# Shaping a helical minibinder against MnmD

A tryptophan on a surface loop, with a methionine and short helices nearby, marked the binding site in this study. The target was tRNA (5-methylaminomethyl-2-thiouridine)(34)-methyltransferase MnmD from Bacteroidota, possibly a single domain of it, and the binder was a 65-residue minibinder. Every structure was computed, and every binding outcome was a prediction drawn from a modelled interface, with nothing measured.

Target sequence: MFDLLEIYTTVTGEKTLYIPEIDETYHSRNGAISESLHVFIHEGLNRIISDRISTVNIFEVGFGTGLNALITSLESDKQEIKTFFHTVEPYPVGLEYLKQLNYGTLLNSTDIFQSIHACVWEAEEKITPRFRLKKSMDQLENITLESNFYHCIFFDAFAPKKQPELWNASIFQKLYDALQIGGVLTTYSAAGQLKRDLKSVGFKLEHPPGANGKREMTVAIK

Starting binder: MDPAEFNKLQSKFFRKQYKLAYKEAESHKGNPSEYALWLRIAEQFLSIARYFYNRYLRYKRLERR

Folding the sequences together gives this model.
Amino acid sequence: MFDLLEIYTTVTGEKTLYIPEIDETYHSRNGAISESLHVFIHEGLNRIISDRISTVNIFEVGFGTGLNALITSLESDKQEIKTFFHTVEPYPVGLEYLKQLNYGTLLNSTDIFQSIHACVWEAEEKITPRFRLKKSMDQLENITLESNFYHCIFFDAFAPKKQPELWNASIFQKLYDALQIGGVLTTYSAAGQLKRDLKSVGFKLEHPPGANGKREMTVAIK
Amino acid sequence: MDPAEFNKLQSKFFRKQYKLAYKEAESHKGNPSEYALWLRIAEQFLSIARYFYNRYLRYKRLERR
Repeated sequence: MFDLLEIYTTVTGEKTLYIPEIDETYHSRNGAISESLHVFIHEGLNRIISDRISTVNIFEVGFGTGLNALITSLESDKQEIKTFFHTVEPYPVGLEYLKQLNYGTLLNSTDIFQSIHACVWEAEEKITPRFRLKKSMDQLENITLESNFYHCIFFDAFAPKKQPELWNASIFQKLYDALQIGGVLTTYSAAGQLKRDLKSVGFKLEHPPGANGKREMTVAIK
Repeated sequence: MDPAEFNKLQSKFFRKQYKLAYKEAESHKGNPSEYALWLRIAEQFLSIARYFYNRYLRYKRLERR
């Protein structure tokens, strides 16, 4: 847990959190909602959706502000697909910062956003008719994941330079094992070491354009 | 930082967040649905505080070994 957080307003008006200690934001400074939609919905969830899947099982590394959970719940309704969203967060955001986040207002979904944060920890809860959420409070390395269960992983940890303990082959092996065959892991990062580590555990990689004008992101396929 | 001390500090922080969320709920007492929702949010902060306190106790027991 970092001692001090600050509110940072992105270019597109989203309120996000900034961590001065490591010079890092919870979301892209150039657009939090657009990044989530591109990296996790377009390049993640949308690659998985199929008539053969009744519920898409999603694992998220880094619940953070709850933005990806909110966007996924809205996409579940919009696309008429059931989703189970399992997220891990060792250091939940405190109330003073939670109250300053404006994603519910920006996405006309304040009740859903509040329900995501009101959701109990360590148990599955239906948030909307098509979206179920489970929040696990622990470090990813300590959590046991069911093998061959998830269709999609949102890897939304802080940058590799800032949080290197999550960006290594051991963690990626755990995530690889948890994915079904054909499942995908998506992340905003295109770092060379990331690509090498993902390949080393068995992923095949794609490098689509990144969000918000970034040249590249990473999609890892089991 | 010492693992026991870290968990103790996190527990104290989230007990404060619980108290603040409870006050937020009280500011909505004229709106039953908002009141109930903020009470649930407060309950989650108390649950988080309890989680860290239990971890603090585990680390303290390990230090005695």

The binder's first helix lay along target Tyr91 to Lys99, while its second reached Gln114 to Trp121 and Met137. Each trial mutated the binder and compared the variant with the best so far, called the working design.

## Trial 1: p.Arg40Lys and p.Gln44Ile

Predicted affinity decreased with these second-helix mutations. Arg40 had hydrogen-bonded to the backbone of target Ala118 and formed a salt bridge with Glu125, whereas Lys40 held no lasting contact. Gln44 had covered target Ala118, Cys119 and Val120, but Ile44 reached only Val120. The binder shifted, and the thinner coverage may have contributed to the loss.

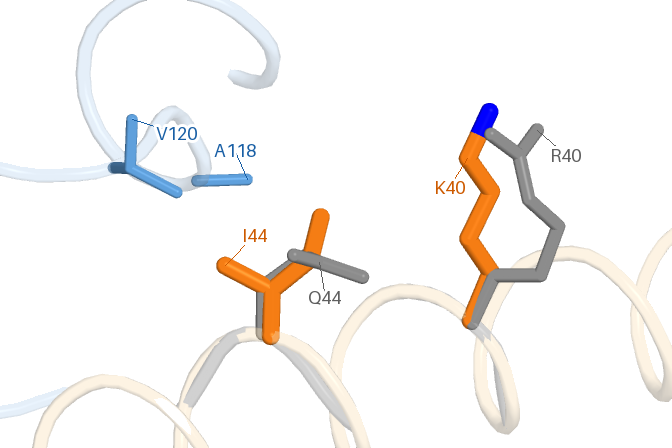
The p.Gln44Ile and p.Arg40Lys sites near target Ala118 and Val120, with the old binder laid onto the new pose, old side chains gray, new ones orange and target residues blue. In every panel, a dashed line is a polar contact in that particular model; the description keeps to bonds found in a majority of the models.

## Trial 2: p.Leu20Ile and p.Ile41Tyr

This pair made for a far worse predicted binder. Leu20 had rested against target Glu96, and Ile41 against Ala118. The variant could not be placed reliably, so its contacts were unknown. A bulky tyrosine may have crowded the target helix, although the mutations were not separated.

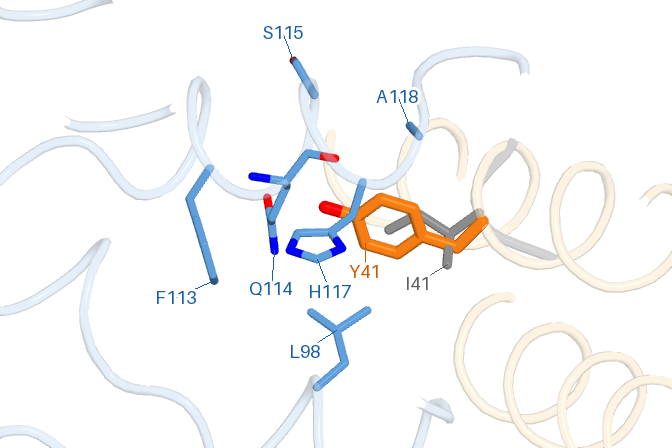
The p.Ile41Tyr variant laid onto the earlier pose, beside target Leu98, Gln114, His117 and Ala118.

## Trial 3: p.Pro3Lys and p.Gln44Met

Against the working design, this variant was computed to be stronger. Neither residue at position 3 engaged the target steadily. Met44 kept the contact with target Ala118 and exchanged Cys119 and Val120 for Trp121, whose ring plausibly suited a flexible, nonpolar chain. Binder Arg40 lost its hydrogen bond and salt bridge, while Tyr51 moved its hydrogen bond from the target's Met137 backbone to Asp138. Both mutations were carried forward.

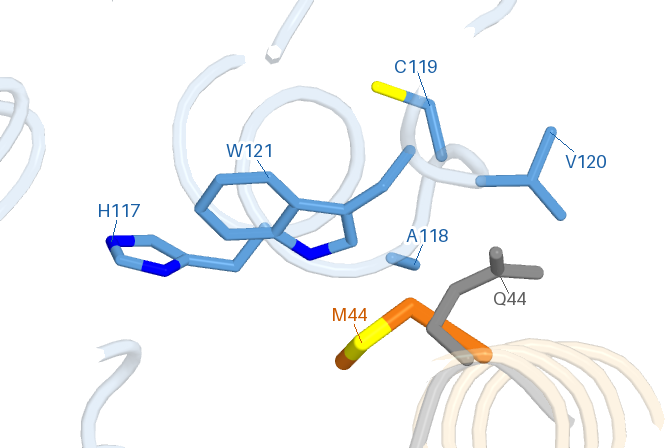
The p.Gln44Met site with target Ala118, Cys119, Val120 and Trp121.

## Trial 4: p.Arg40Ile and p.Ile41Val

The model suggested that this variant might well bind far less tightly than the working design. Both positions touched target Ala118 before and after, so the contacts did not explain the loss.

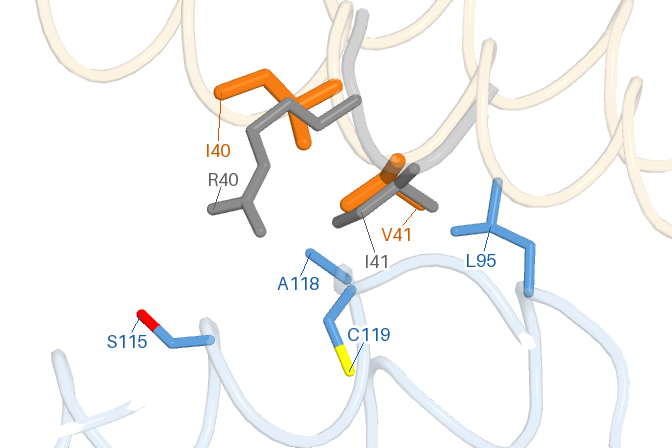
The p.Ile41Val and p.Arg40Ile sites near target Leu95, Ser115 and Ala118.

## Trial 5: p.Leu37Tyr and p.Phe52Met

As far as predicted binding went, these mutations were beneficial. Leu37 had met only target Gln114, while the broader Tyr37 also covered Ala118. Further along the second helix, Phe52 had grazed target Pro90 and Met137, whereas Met52 settled against Met137. Binder Ile41 also reached target His117, and Arg55 hydrogen-bonded to the Met137 backbone. Closer packing at either site could have helped, and both mutations joined the working design.

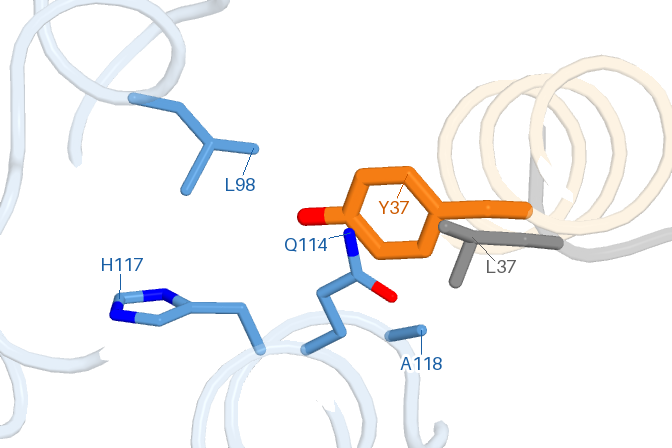
The p.Leu37Tyr site with target Gln114, His117 and Ala118.

## Trial 6: p.Phe45Ile and p.Tyr51Arg

Modelled affinity fell sharply with this pair. Phe45 had lain against target Gly94 and Leu95. Tyr51 had contacted target Glu122, Met137 and Asp138, hydrogen-bonding to the last. No dependable pose emerged. Arginine might have suited the acidic neighbors, but losing two aromatic rings perhaps cost too much packing.

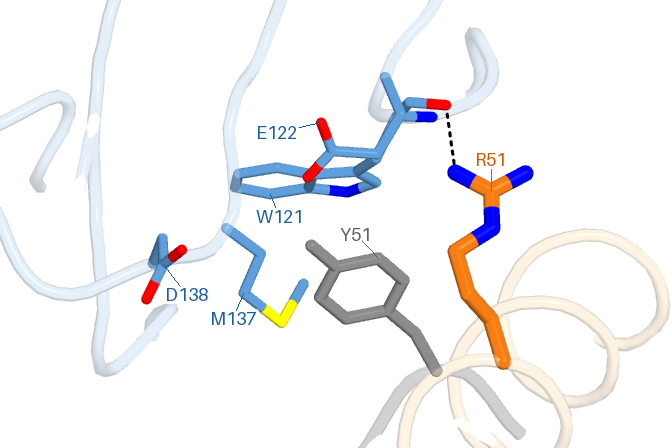
The p.Tyr51Arg site with target Trp121, Glu122, Met137 and Asp138.

## Trial 7: p.Ala21Ser and p.Arg40Met

These mutations yielded a worse binder in the model. Ser21 kept alanine's contact with target Leu95, though it brought a polar hydroxyl to a nonpolar partner. Met40 only brushed target Ala118, where arginine had packed. Binder Ile48 also lost target Pro92, and Tyr51 its hydrogen bond to Asp138, suggesting a wider loosening.

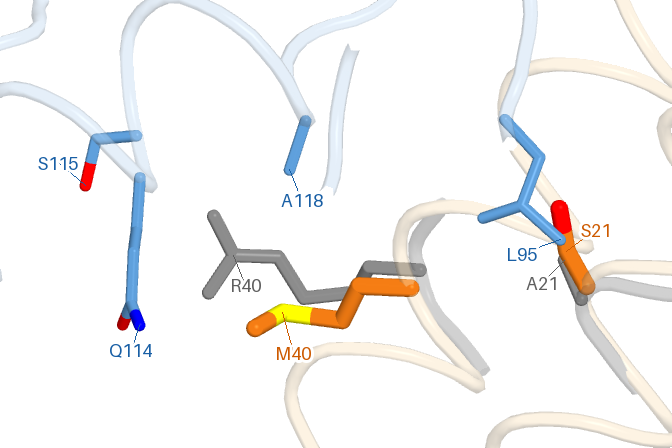
The p.Arg40Met and p.Ala21Ser sites near target Leu95 and Ala118.

## Trial 8: p.Ala21Leu and p.Met52Tyr

Relative to the working design, predicted binding was much weaker. Ala21 had fitted against target Leu95, and Met52 against Met137. Both replacements were larger and either might have overfilled its space, but the resulting pose was too uncertain to tell.

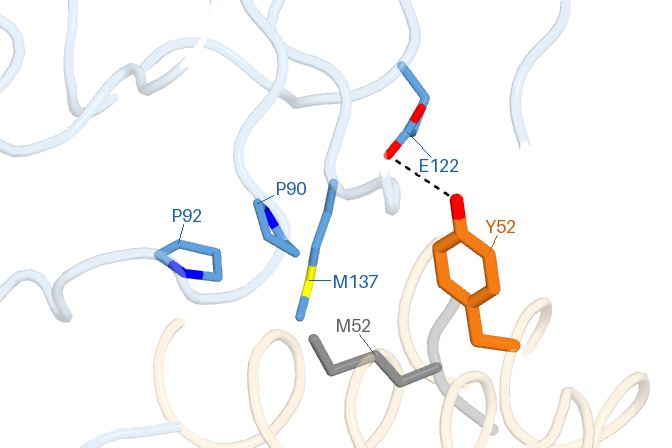
The p.Met52Tyr site with target Pro90, Pro92, Glu122 and Met137.

## Trial 9: p.Phe45Tyr and p.Tyr59Leu

This variant was expected to bind about as tightly as the working design. Tyr45 preserved the packing on target Gly94 and Leu95 and added backbone hydrogen bonds to both and to Val93. Leu59 lost tyrosine's faint contact with target Asn142. The new bonds may only have repaid the cost of removing water from polar groups. Neither mutation was retained.

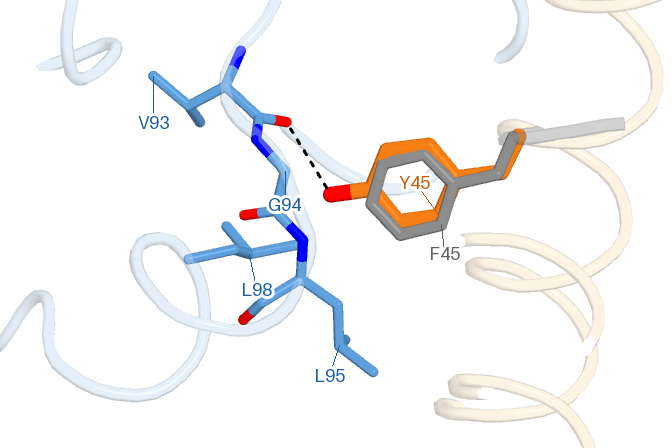
The p.Phe45Tyr site with target Val93, Gly94 and Leu95.

## Trial 10: p.Met44Tyr and p.Ile48Gln

For computed binding, this pair was severely detrimental. Met44 had contacted target Ala118 and Trp121, and Ile48 had bridged Pro92, Trp121 and Met137. The variant had no credible placement. A rigid ring at 44 or a polar amide at 48 could have disrupted this hydrophobic cluster.

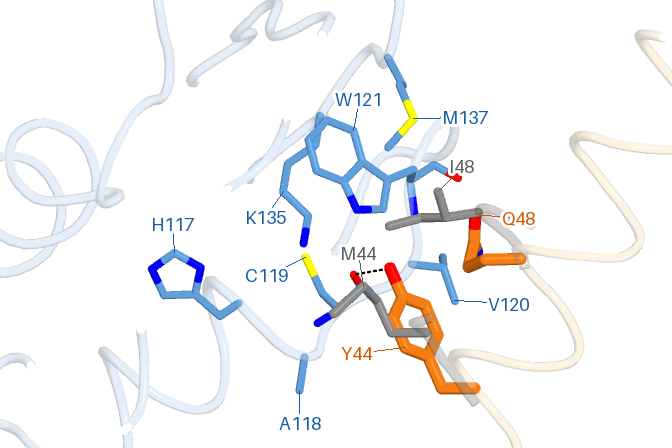
The p.Met44Tyr and p.Ile48Gln sites near target Ala118, Trp121 and Met137.

## Trial 11: p.Phe13Leu and p.Tyr59Trp

Predicted affinity was maintained. Phe13 had skimmed target Gly94, and Leu13 instead skimmed target Met1. Trp59 lost the marginal contact with target Asn142. Both positions appeared peripheral, and the working design stayed as it was.

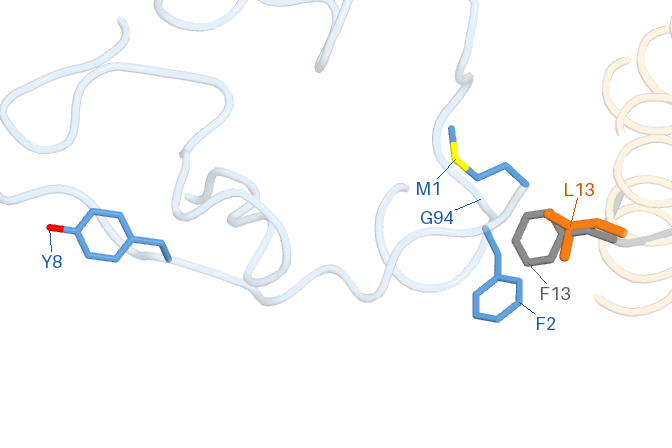
The p.Phe13Leu site with target Met1, Phe2, Tyr8 and Gly94.

## Trial 12: p.Glu24Lys and p.Met44Ser

The pair made for a poorer predicted binder. Glu24, on the first helix, had formed a salt bridge with target Lys99, and Lys24 put a like charge there. Ser44 hydrogen-bonded to the target's Cys119 backbone but gave up packing on Ala118 and Trp121. Repulsion and lost packing were both plausible causes, and new contacts near the binder's N-terminus did not compensate.

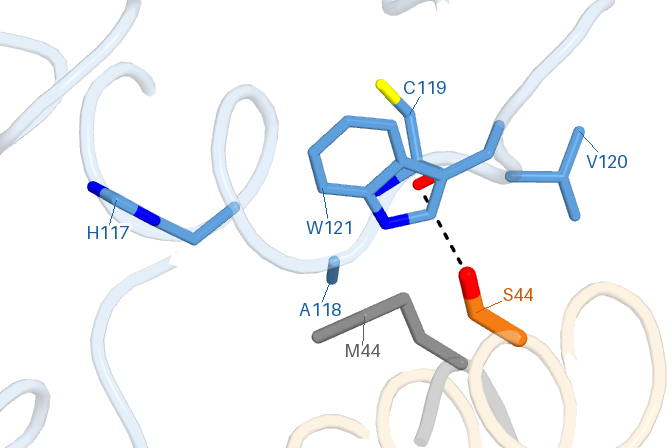
The p.Met44Ser site with target Ala118, Cys119 and Trp121.

## Trial 13: p.Ala21Ile and p.Tyr37Met

Beside the working design, this variant was modelled as far weaker. Ala21 had touched target Leu95, and Tyr37 had spanned Gln114 and Ala118. No trustworthy pose remained. As in trial 8, a large loss accompanied a bigger residue at 21, suggesting limited room, though removing the ring at 37 may also have mattered.

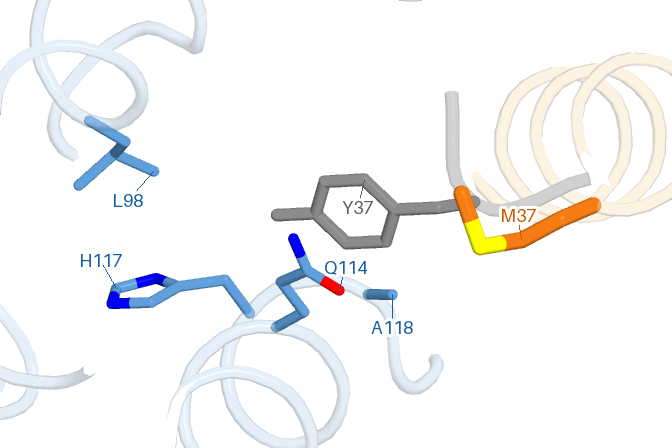
The p.Tyr37Met site with target Leu98, Gln114, His117 and Ala118.

## Trial 14: p.Ile41Leu and p.Met44Gln

By prediction, this variant might well bind as tightly as the working design. Ile41 had contacted target Leu98, His117 and Ala118, but Leu41 kept only Ala118. Gln44 met target Val120 in place of Ala118 and Trp121. New contacts from binder Met1, Lys3 and Phe6 perhaps offset these losses. The pair was not kept, but it showed that methionine at 44 was not indispensable in the model.

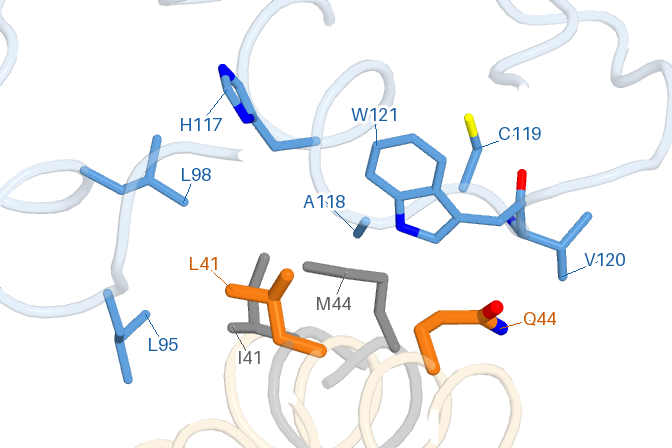
The p.Met44Gln and p.Ile41Leu sites near target Leu98, Ala118, Val120 and Trp121.

## Trial 15: p.Phe14Met

In terms of predicted binding, this single first-helix mutation was beneficial. Phe14 had contacted target Pro92, while Met14 reached both Pro92 and Met137, probably because its flexible chain fitted between them. Binder Phe45 lost target Gly94 and Leu95, and Ile48 lost Pro92. Binder Met1, Lys3 and Phe6 gained contacts, but these had also appeared without net benefit in trials 12 and 14. The mutation was carried forward.

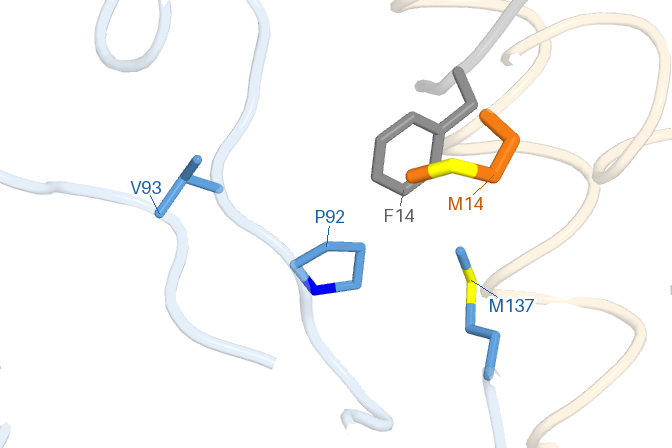
The p.Phe14Met site with target Pro92, Val93 and Met137.

## Trial 16: p.Lys3Glu and p.Gln10Lys

Computed affinity held roughly steady. Glu3 kept lysine's contact with target Asn142 and added hydrogen bonds to it and Gln139. Lys10 preserved the hydrogen bond to the target's Pro90 backbone but leaned on Met137 instead of Tyr91. Binder Arg55 lost its salt bridge with target Glu122, so gains and losses may have cancelled. Neither mutation was adopted.

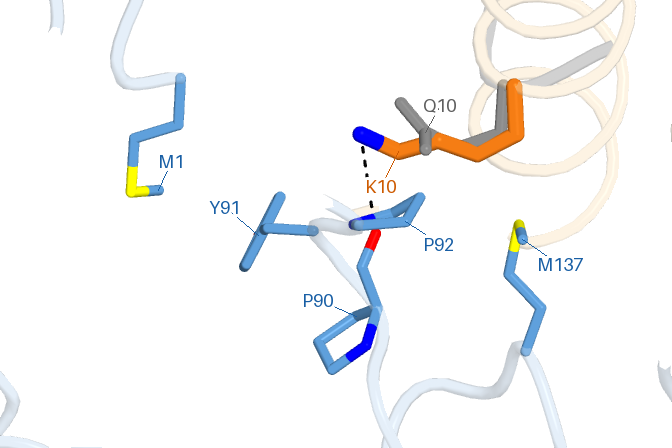
The p.Gln10Lys site with target Pro90, Tyr91 and Met137.

## Trial 17: p.Tyr37Phe

This mutation left the binder essentially unchanged in predicted strength. Tyr37 had by now rested on target Gln114 alone, and Phe37 touched both Gln114 and Ala118. The hydroxyl therefore seemed dispensable, although tyrosine stayed in the working design.

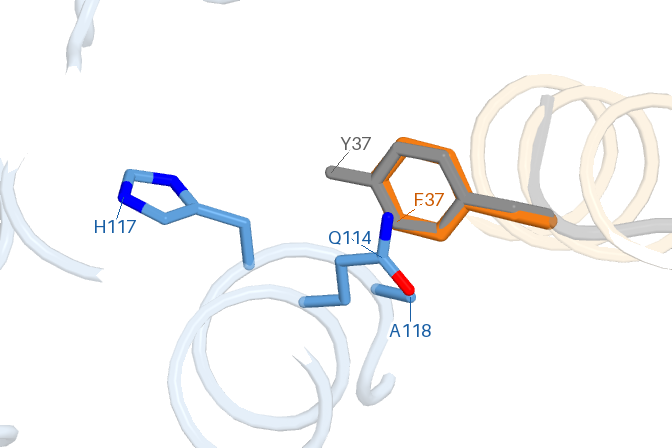
The p.Tyr37Phe site with target Gln114, His117 and Ala118.

## Trial 18: p.Lys3Gly and p.Leu9Met

The variant and the working design were predicted to be about equivalent. Gly3 gave up lysine's contact with target Asn142, while Met9 lightly touched target Tyr91, where leucine had made no stable contact. Both positions seemed to contribute little, and neither mutation was kept.

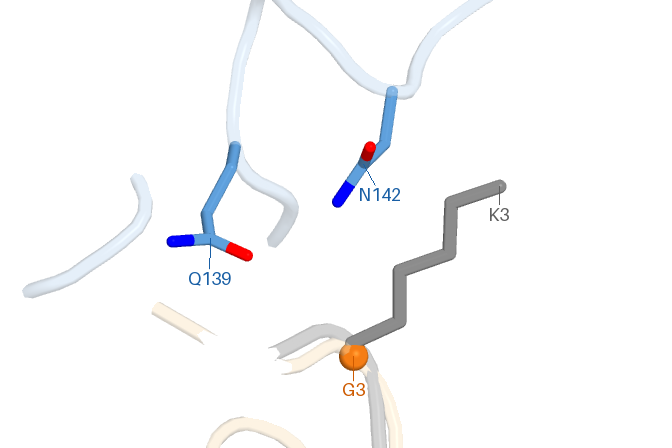
The p.Lys3Gly site with target Gln139 and Asn142.

## The final design and the target's preferences

The best design came from trial 15 and carried p.Pro3Lys, p.Phe14Met, p.Leu37Tyr, p.Gln44Met and p.Phe52Met. It had a confidently modelled interface and was predicted to bind far better than the starting binder.

Final binder: MDKAEFNKLQSKFMRKQYKLAYKEAESHKGNPSEYAYWLRIAEMFLSIARYMYNRYLRYKRLERR

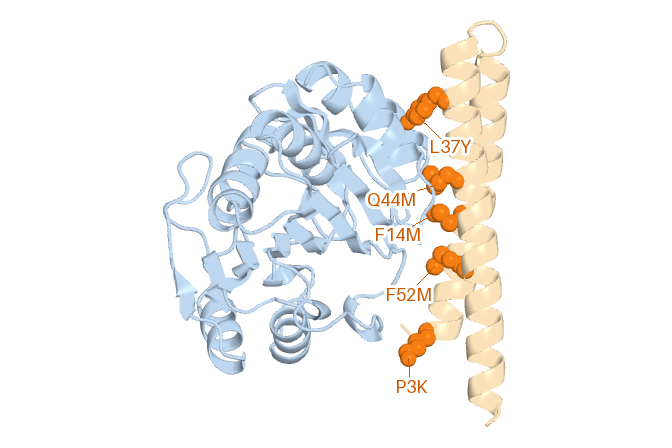
The final complex, with the target pale blue, the binder pale orange and side chains that differ from the start shown as orange spheres.

The predictions favored flexible, nonpolar side chains around target Pro92, Trp121 and Met137, supplied by binder Met14, Met44 and Met52 alongside Ile48. Only Met14 improved the prediction in isolation. Along target Gln114 to Ala118, they favored an aromatic ring at binder position 37, arginine at 40, and isoleucine or possibly leucine at 41. Target Leu95 appeared to suit a small Ala21, with Trp38 packed nearby.

Polar contacts framed this core: binder Glu24 paired with target Lys99, Arg55 with Glu122 and Asp138, and Gln10 and Gln17 with the target backbone. Extra hydrogen bonds did not reliably help, and binder positions 3, 9, 13 and 59 tolerated change.

The warnings all came from paired mutations and so remained inferences. The predictions argued against bulk at binder position 21, tyrosine at 41, 44 or 52, a polar residue at 48, a positive charge facing target Lys99, replacing Arg40, and removing the rings at 45 and 51 together.